The target was the bacterial LPS export ABC transporter periplasmic protein LptC.

Target sequence: MNNNIMVKKNFFWVFTFLIIVSLSSCGKEKSEKPKISDKKSFPDQAIENFTLTHTNQGEKEWELEADRAEIYKKEGRTIVQKLKIRFYDQGKITSILTAREGELRSPSGDMEVRGDVVVISEKEGITLKTESLKWDTQRKKIVTDGFVRQEKGDTIITGQGLESDPELEKIVIKKNVKVIHKSP

Starting nanobody, numbered sequentially along the chain: QVQLVESGGGSVQAGGSLRLSCAASGSTFRIYFMGWYRQAPGKQRELVAAIYIEDVTDYADFVKGRFTISRDNAKNTVYLQMNSLKPEDTAVYYCKAKVELLDSDGSFYDYWGQGTQVTVSS

Predicted starting complex, target first:
């Protein structure tokens, strides 16, 4: 009768998202309306110490860790709290992103993160701060329409809107660009 | 100001272990990165291991599996456990931290420790 509760578990849910390229451009079919009167939105799963790895053509592209994840299967959404993302190129970490919360979209793998967003590339010597950032899986770009602050060495560049590779090698700040030099 | 103080270096025979520590102190700050770099005579300084905010770790290819970086957030201290040391690991080891000064305009600053010698003999 006694159970065996042993497991300190970090539940690893490694979902290999098979991204099947399907060229469907028809409008969305409406979903059937269930006859559920209660509108409470409960997740299908809640996971502590969540980890998700995304690969592309056999190479790790990014890996996400979060303190908590809530999965909403019908909506194709996963909401994560206190997240960190490792971006990879050829098996090496190229940048680290941290944020207060995020939303992943299935099956695309697109992601939006928000709350004290910081991206650090030690290789490029660049630190980027913003309040929200999107990961576009198809274009392999990080983007925002919001205010951004980029630092490299003693140089600060601010502006509105950004598009970049996740390695921060080619950063475009779209408008209201201001260059500031740090005081010693 | 932030000050980094390294300790734990010394001499050891090949195959031995050492544990380096780097403690950060000073005014109010948030640490986004702490890492260990090393420089052998006649060589450029190179990354050994790093730990980012939220305990994200990164290791140079040459040390994966032998060294482990960890952090004690309550003490603002990072550790490098170095096992299976080889003579090629002989170098001065430097701690680096990237911090945000909490009473500033959100700027990040890099700080370096003074270095600690690690010597591994055959």
């Amino acid at each position: 009768m006694n159970n065996n509760i042993m497991v300190k578990k970090n539940f690893f849910w490694v979902f290999t998202f098979l991204i099947i390229v399907s060229l469907s451009s028809c409008g969305k079919e409406k979903s059937e309306k269930p006859k559920i009167s209660d509108k409470k939105s409960f997740p299908d799963q809640a996971i502590e110490n969540f980890t998700l790895t995304h690969t592309n053509q056999g190479e790790k592209e990014w890996e996400l860790e979060a303190d908590r994840a809530e999965i909403y299967k019908k909506e194709g959404r996963t909401i994560v709290q206190k997240l960190k993302i490792r971006f990879y190129d050829q098996g090496k970490i190229t940048s680290i992103l941290t944020a207060r919360e995020g939303e992943l979209r299935s099956p695309s793998g697109d992601m939006e993160v928000r709350g004290d967003v910081v991206v650090i590339s030690e290789k490029e010597g660049i630190t980027l701060k913003t309040e929200s950032l999107k990961w576009d899986t198809q274009r392999k770009k990080i983007v925002t329409d919001g205010f951004v602050r980029q630092e490299k060495g003693d140089t600060i560049i601010t502006g509105q809107g950004l598009e970049s590779d996740p390695e921060l090698e080619k950063i475009v700040i779209k408008k209201n660009v201001k260059v500031i030099h740090k005081s010693p | 100001q932030v000050q980094l103080v390294e300790s734990g270096g010394g001499s050891v025979q090949a195959g031995g272990s050492l544990r380096l520590s780097c403690a950060a102190s000073g005014s109010t700050f948030r640490i986004y990165f702490m890492g260990w770099y090393r420089q052998a005579p006649g060589k450029q300084r190179e990354l050994v291991a790093a730990i980012y905010i939220e305990d994200v770790t990164d290791y140079a290819d040459f040390v994966k599996g032998r060294f482990t970086i960890s952090r004690d957030n309550a003490k603002n201290t990072v550790y490098l456990q170095m096992n299976s040391l080889k003579p090629e690991d002989t170098a001065v080891y430097y701690c680096k931290a990237k911090v945000e000064l909490l009473d500033s305009d959100g700027s990040f600053y890099d700080y370096w420790g003074q270095g600690t010698q690690v010597t591994v003999s055959s």

Every structure and binding outcome here came from computation rather than experiment.

Engineered into the starting nanobody, I53S/E54L/K98L loosened predicted binding. In CDR2, I53 had rested against target T98 and E54 had formed a salt bridge with target K84, while K98 in CDR3 had only grazed target I120, E122 and T127. The candidate could not be placed reliably, and the loss could not be assigned to any one substitution. The starting design remained the current lead.

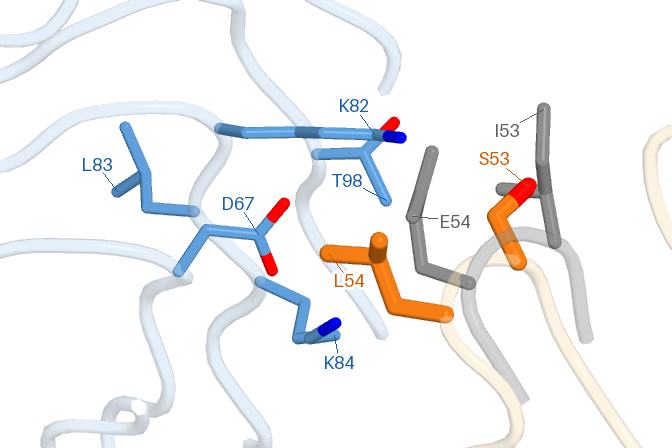
E54L and I53S are laid onto the earlier pose near target K82, K84 and T98, with old side chains gray, new ones orange and target residues blue. Each close-up shows one of several predicted models, with close polar atoms joined by dashes; the text follows the consensus of the predictions, so the two can differ.

The candidate carrying F33Y/Y59D/E100I was predicted to underperform the current lead by a wide margin. Binder F33 had lain against target E122, binder E100 had paired with target K129, and binder Y59 had made no steady contact. No dependable pose emerged. Isoleucine cannot form a salt bridge, a plausible cost, but the other substitutions may also have contributed.

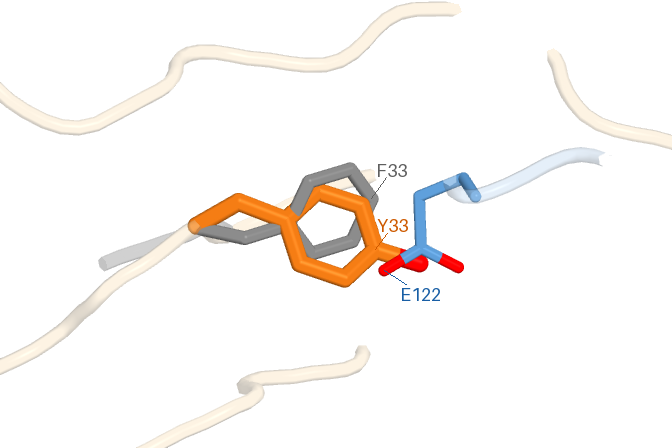
F33Y is overlaid on the earlier pose beside target E122.

With E54F in place, predicted binding was about the same as for the current lead. The glutamate's salt bridge to target K84 gave way to a phenyl ring lying against target K82. A lysine's long aliphatic stem can support nonpolar packing, which may have offset the lost charge pair. The substitution was not kept.

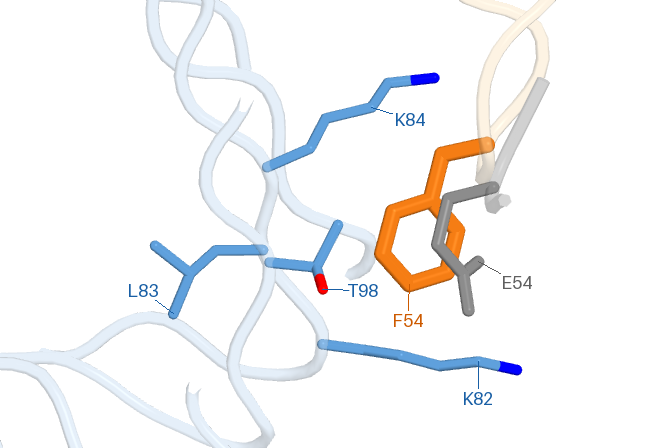
E54F is shown with target K82, L83, K84 and T98.

Introducing F33L into the current lead preserved predicted binding. Leucine sat against target E122 just as phenylalanine had, suggesting that this CDR1 contact did not need an aromatic ring. The lead retained F33.

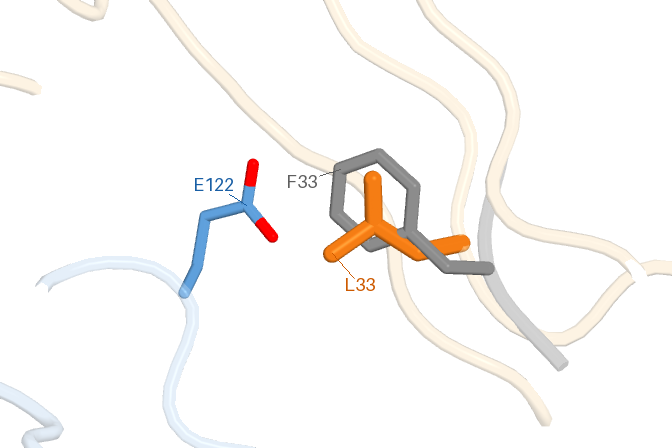
F33L is shown beside target E122.

A candidate with F33S fell short of the current lead in predicted binding. Its placement was uncertain, so the fate of the contact with target E122 was unknown. Since leucine had been tolerated, serine was probably too small or too polar to stand in for the ring.

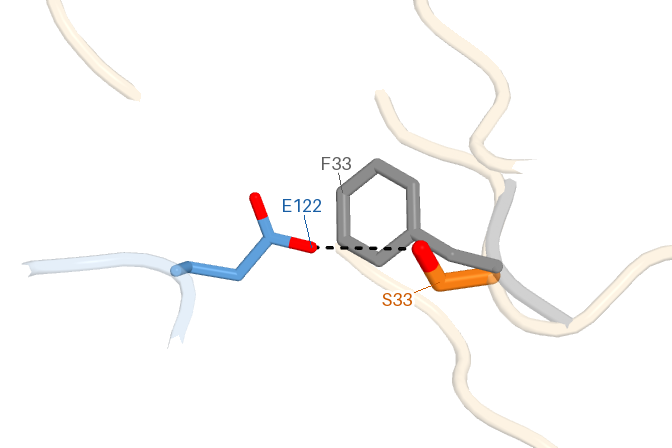
F33S is shown next to target E122.

With S107T in place, predicted binding was stronger than for the current lead. Threonine kept the hydrogen bond that serine had made from CDR3 to target R149 and added packing against target K182. Its extra methyl group likely supplied more contact surface without sacrificing the hydroxyl. This candidate became the current lead.

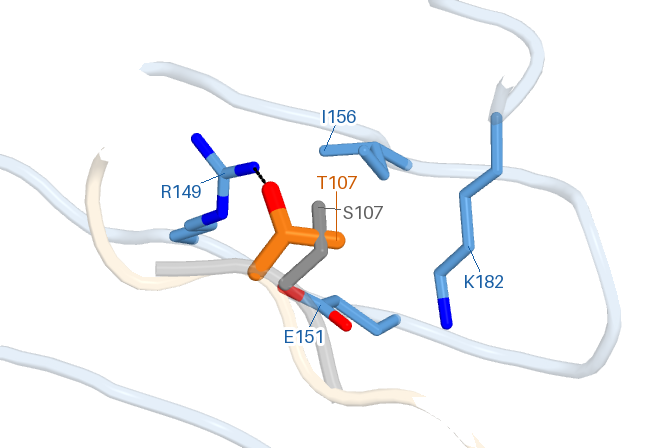
S107T is shown among target R149, E151, I156 and K182.

Built into that lead, G106A weakened predicted binding. The CDR3 glycine had only brushed target K129, R149 and E151, and the alanine candidate gave no trustworthy pose. The contacts did not explain the loss, and the lead was unchanged.

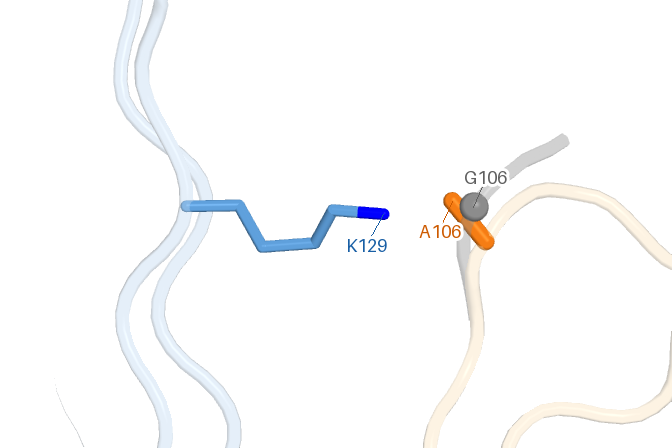
G106A is shown near target K129.

The candidate carrying I53L/G106A/F108V far outperformed the current lead in predicted binding. Binder position 53 shifted its packing from target T98 to V118, and A106 made a backbone hydrogen bond to target K129. V108 kept the backbone hydrogen bonds to target E151 and K182 and the packing on E151, but gave up the phenylalanine's contacts with target V118, T127 and K129. Elsewhere, binder E54 gained a salt bridge to target K82 and contact with T98, and binder Y109 hydrogen-bonded to the backbone of target S183.

G106A had been unfavorable alone, so its effect may have depended on its neighbors, with the smaller residue at 108 perhaps letting CDR3 settle differently against the target's strands. All three substitutions were carried forward in the new lead.

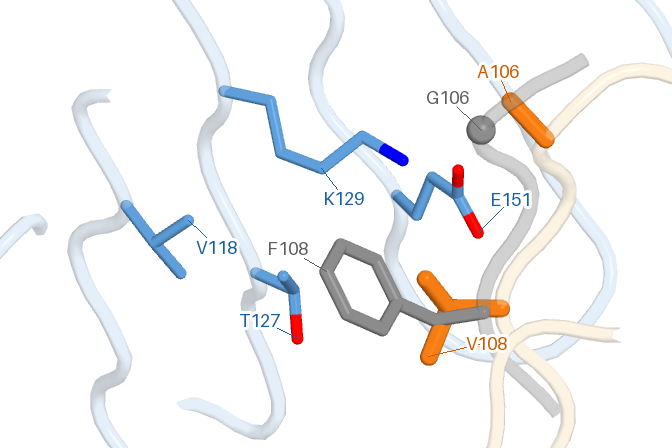
F108V and G106A are shown with target V118, T127, K129 and E151.

With the reversion V108F in place, predicted binding was far weaker than for the current lead. Valine had touched target E151 while its backbone bonded to E151 and K182; with phenylalanine restored, no reliable complex was found. This isolated valine as important alongside binder L53 and A106, possibly because that arrangement left no room for a ring. It did not show that F108V alone would have produced the earlier gain.

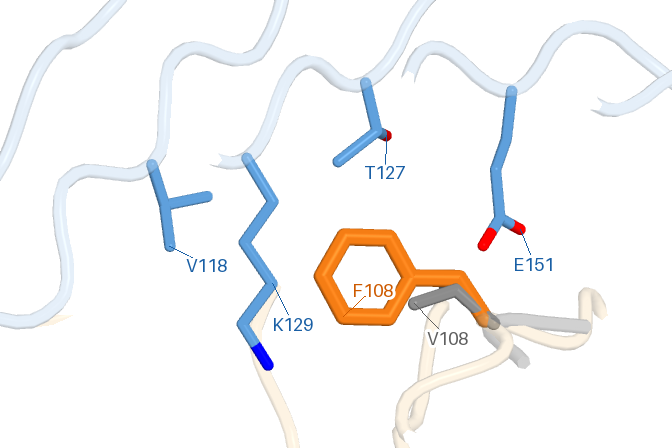
V108F is shown with target V118, T127, K129 and E151.

Engineered into the current lead, E54D left predicted binding about the same. The shorter aspartate lost the salt bridge to target K82 but retained the backbone hydrogen bond to target K84 and the packing against K84 and T98. As with E54F, a salt bridge from this position appeared dispensable. The lead kept E54.

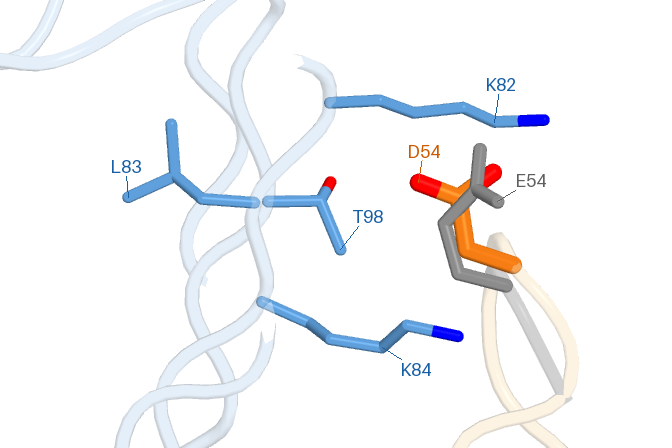
E54D is shown with target K82, L83, K84 and T98.

A candidate bearing E54W/T107H/Y109N fell far behind the current lead in predicted binding. The substitutions replaced the side chains that had paired with target K82, hydrogen-bonded to target R149 and reached the backbone of target S183, respectively. With no credible pose and both CDR2 and CDR3 altered, no single cause could be identified.

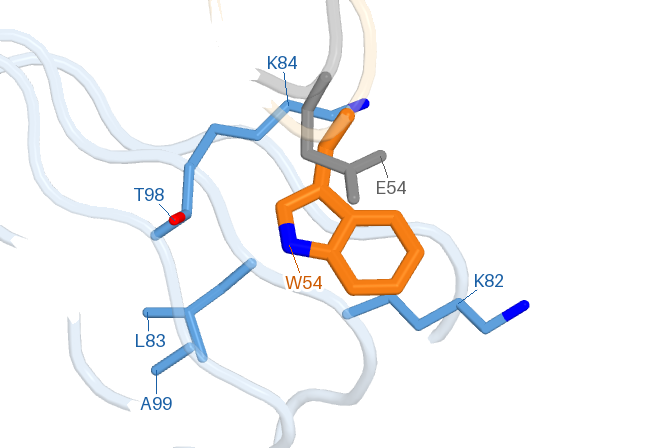
E54W is shown near target K82, K84, T98 and A99.

With K98L alone in place, predicted binding was far weaker than for the current lead. Binder K98 had made only glancing contact with target I120, E122, G125 and T127, and the leucine candidate could not be positioned with confidence. Such light contacts did not account for so large a loss. A positive charge near the acidic target E122 may have mattered, or the lysine may have supported the shape of CDR3.

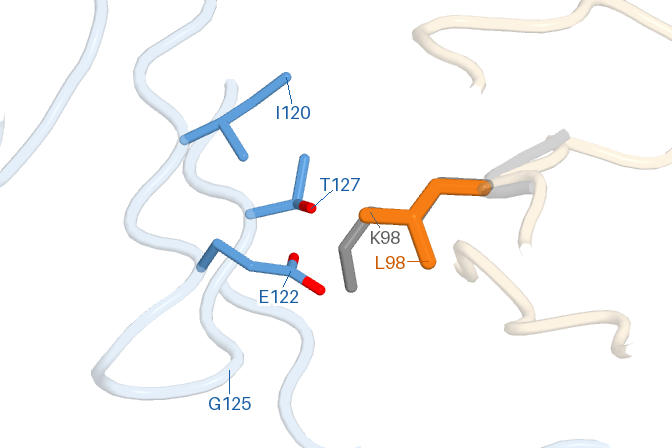
K98L is laid onto the earlier pose near target I120, E122, G125 and T127.

Added to the current lead, L101P tightened predicted binding. Neither leucine nor proline at this CDR3 position touched the target steadily, but binder Y109 gained packing against target K182. Proline restricts the backbone, so it may have helped indirectly by favoring the loop's bound shape. This candidate became the current lead.

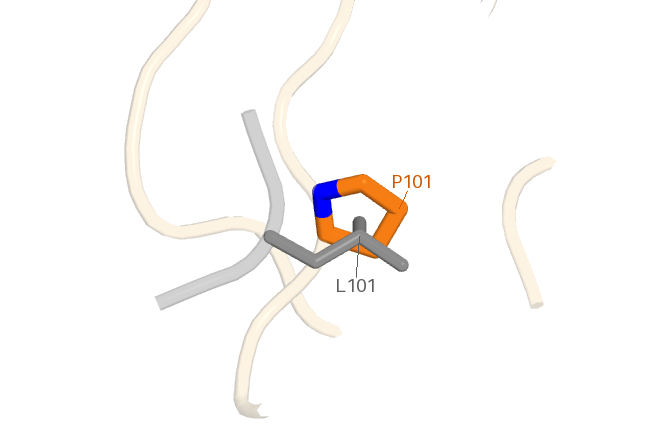
L101P is shown with no target residue close enough to be drawn.

The candidate carrying Y32F/F33L/Y52D was predicted to bind far more weakly than the current lead. Binder Y32 had packed against target V118, I120 and K129 and hydrogen-bonded to K129, F33 had met target E122, and Y52 had covered target I96 and I120. The new pose was unresolved. F33L had been tolerated in an earlier lead, which cast more suspicion on the lost hydroxyl at 32 or the charge introduced beside the isoleucines, though neither was isolated.

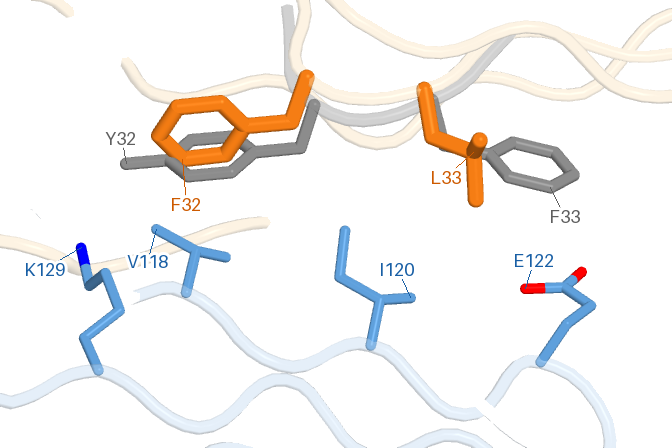
Y32F and F33L are overlaid on the earlier pose with target V118, I120, E122 and K129.

With T107K in place, predicted binding was much weaker than for the current lead. Lysine still lay against target K182 and also reached target I156, but the hydrogen bond to target R149 disappeared, as did the packing of binder K98 on target I120. Trading a hydroxyl for a positive charge near the target's R149 and K182 probably added repulsion to the cost of the missing bond.

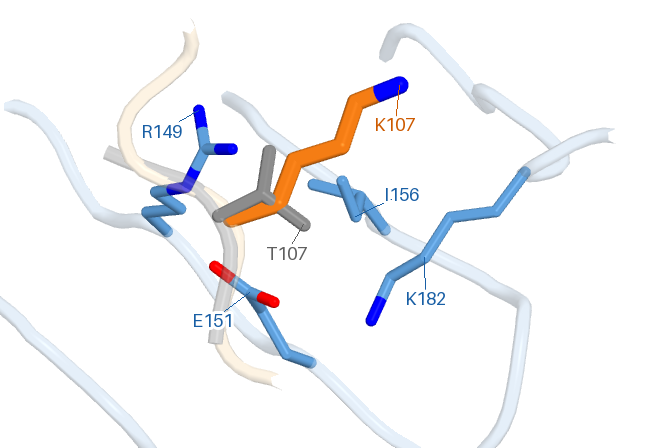
T107K is shown among target R149, E151, I156 and K182.

Introduced into the current lead, A106Y preserved predicted binding. Alanine had made backbone hydrogen bonds to target K129 and R149, and tyrosine kept the one to K129. Because this position engaged the target through its main chain, side-chain size may have mattered little in this lead. A106 was retained.

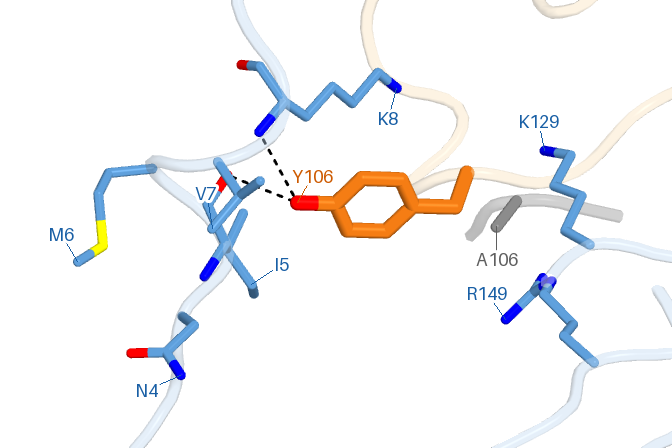
A106Y is shown with target K129, R149 and the stretch from N4 to K8.

A candidate with Y52K greatly underperformed the current lead in predicted binding. The CDR2 tyrosine had rested on target I96 and I120, and its replacement yielded no convincing pose. A flexible, charged lysine was probably a poor substitute for a broad ring on this nonpolar patch, a reading consistent with the loss in the candidate containing Y52D.

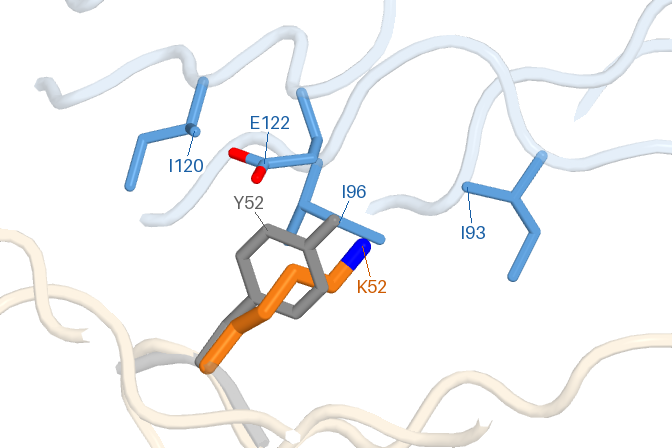
Y52K is laid onto the earlier pose near target I93, I96, I120 and E122.

With Y52E/E54I/A106L in place, predicted binding was far weaker than for the current lead. Binder Y52 had covered the target's I96 and I120, E54 had engaged target K82, K84 and T98, and A106 had bonded through its backbone to target K129 and R149. The new contacts could not be established. Positions 54 and 106 had each tolerated other residues, so a charge at 52 was the likeliest cause, although this candidate did not isolate it.

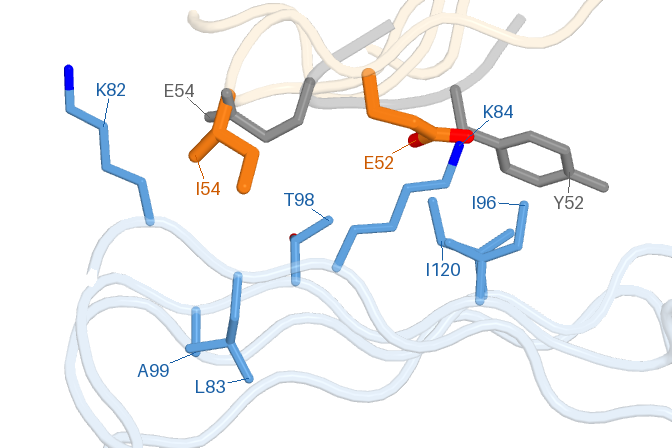
E54I and Y52E are shown with target K82, K84, I96, T98 and I120.

The best design overall carried I53L/L101P/G106A/S107T/F108V. It was modelled with a confident interface and was predicted to bind far better than the starting nanobody.

Final sequence: QVQLVESGGGSVQAGGSLRLSCAASGSTFRIYFMGWYRQAPGKQRELVAAIYLEDVTDYADFVKGRFTISRDNAKNTVYLQMNSLKPEDTAVYYCKAKVEPLDSDATVYDYWGQGTQVTVSS

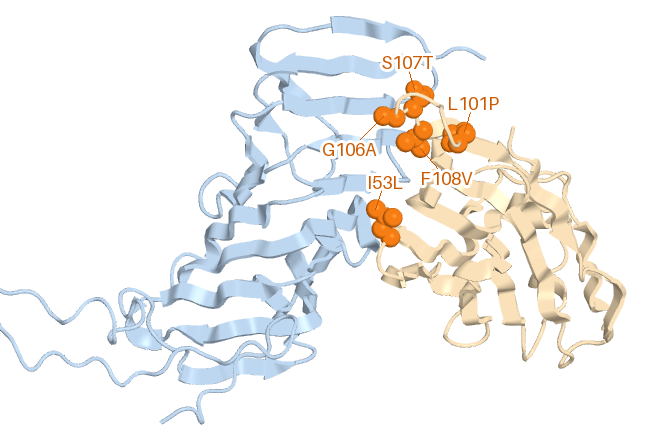
The whole final complex is shown with the target pale blue, the binder pale orange and the side chains that differ from the start as orange spheres.

Taken together, the predictions favored a binder that covered the nonpolar strand residues I96, V118 and I120 of LptC with aromatic and aliphatic side chains, here Y32, Y52, L53 and V56. Around that patch, binder R30, E54, D61, K96 and E100 formed salt bridges with target D116, K82, K92, E122 and K129, respectively. Of these binder positions, only 54 was varied alone, and it accepted phenylalanine or aspartate. Target E122 also met binder Y37 and F33, and position 33 did better with a sizeable hydrophobic residue than with serine.

In CDR3, the predictions favored backbone hydrogen bonds from positions 106 and 108 to target K129, R149, E151 and K182. The preferred side chains were threonine at 107, with its hydroxyl for target R149, a compact valine at 108, lysine at 98 and proline at 101, even though the proline made no steady contact. The changes to avoid, by these predictions, were a charged residue at binder position 52, serine at 33, leucine at 98, lysine at 107, and a return to phenylalanine at 108 once L53 and A106 were present.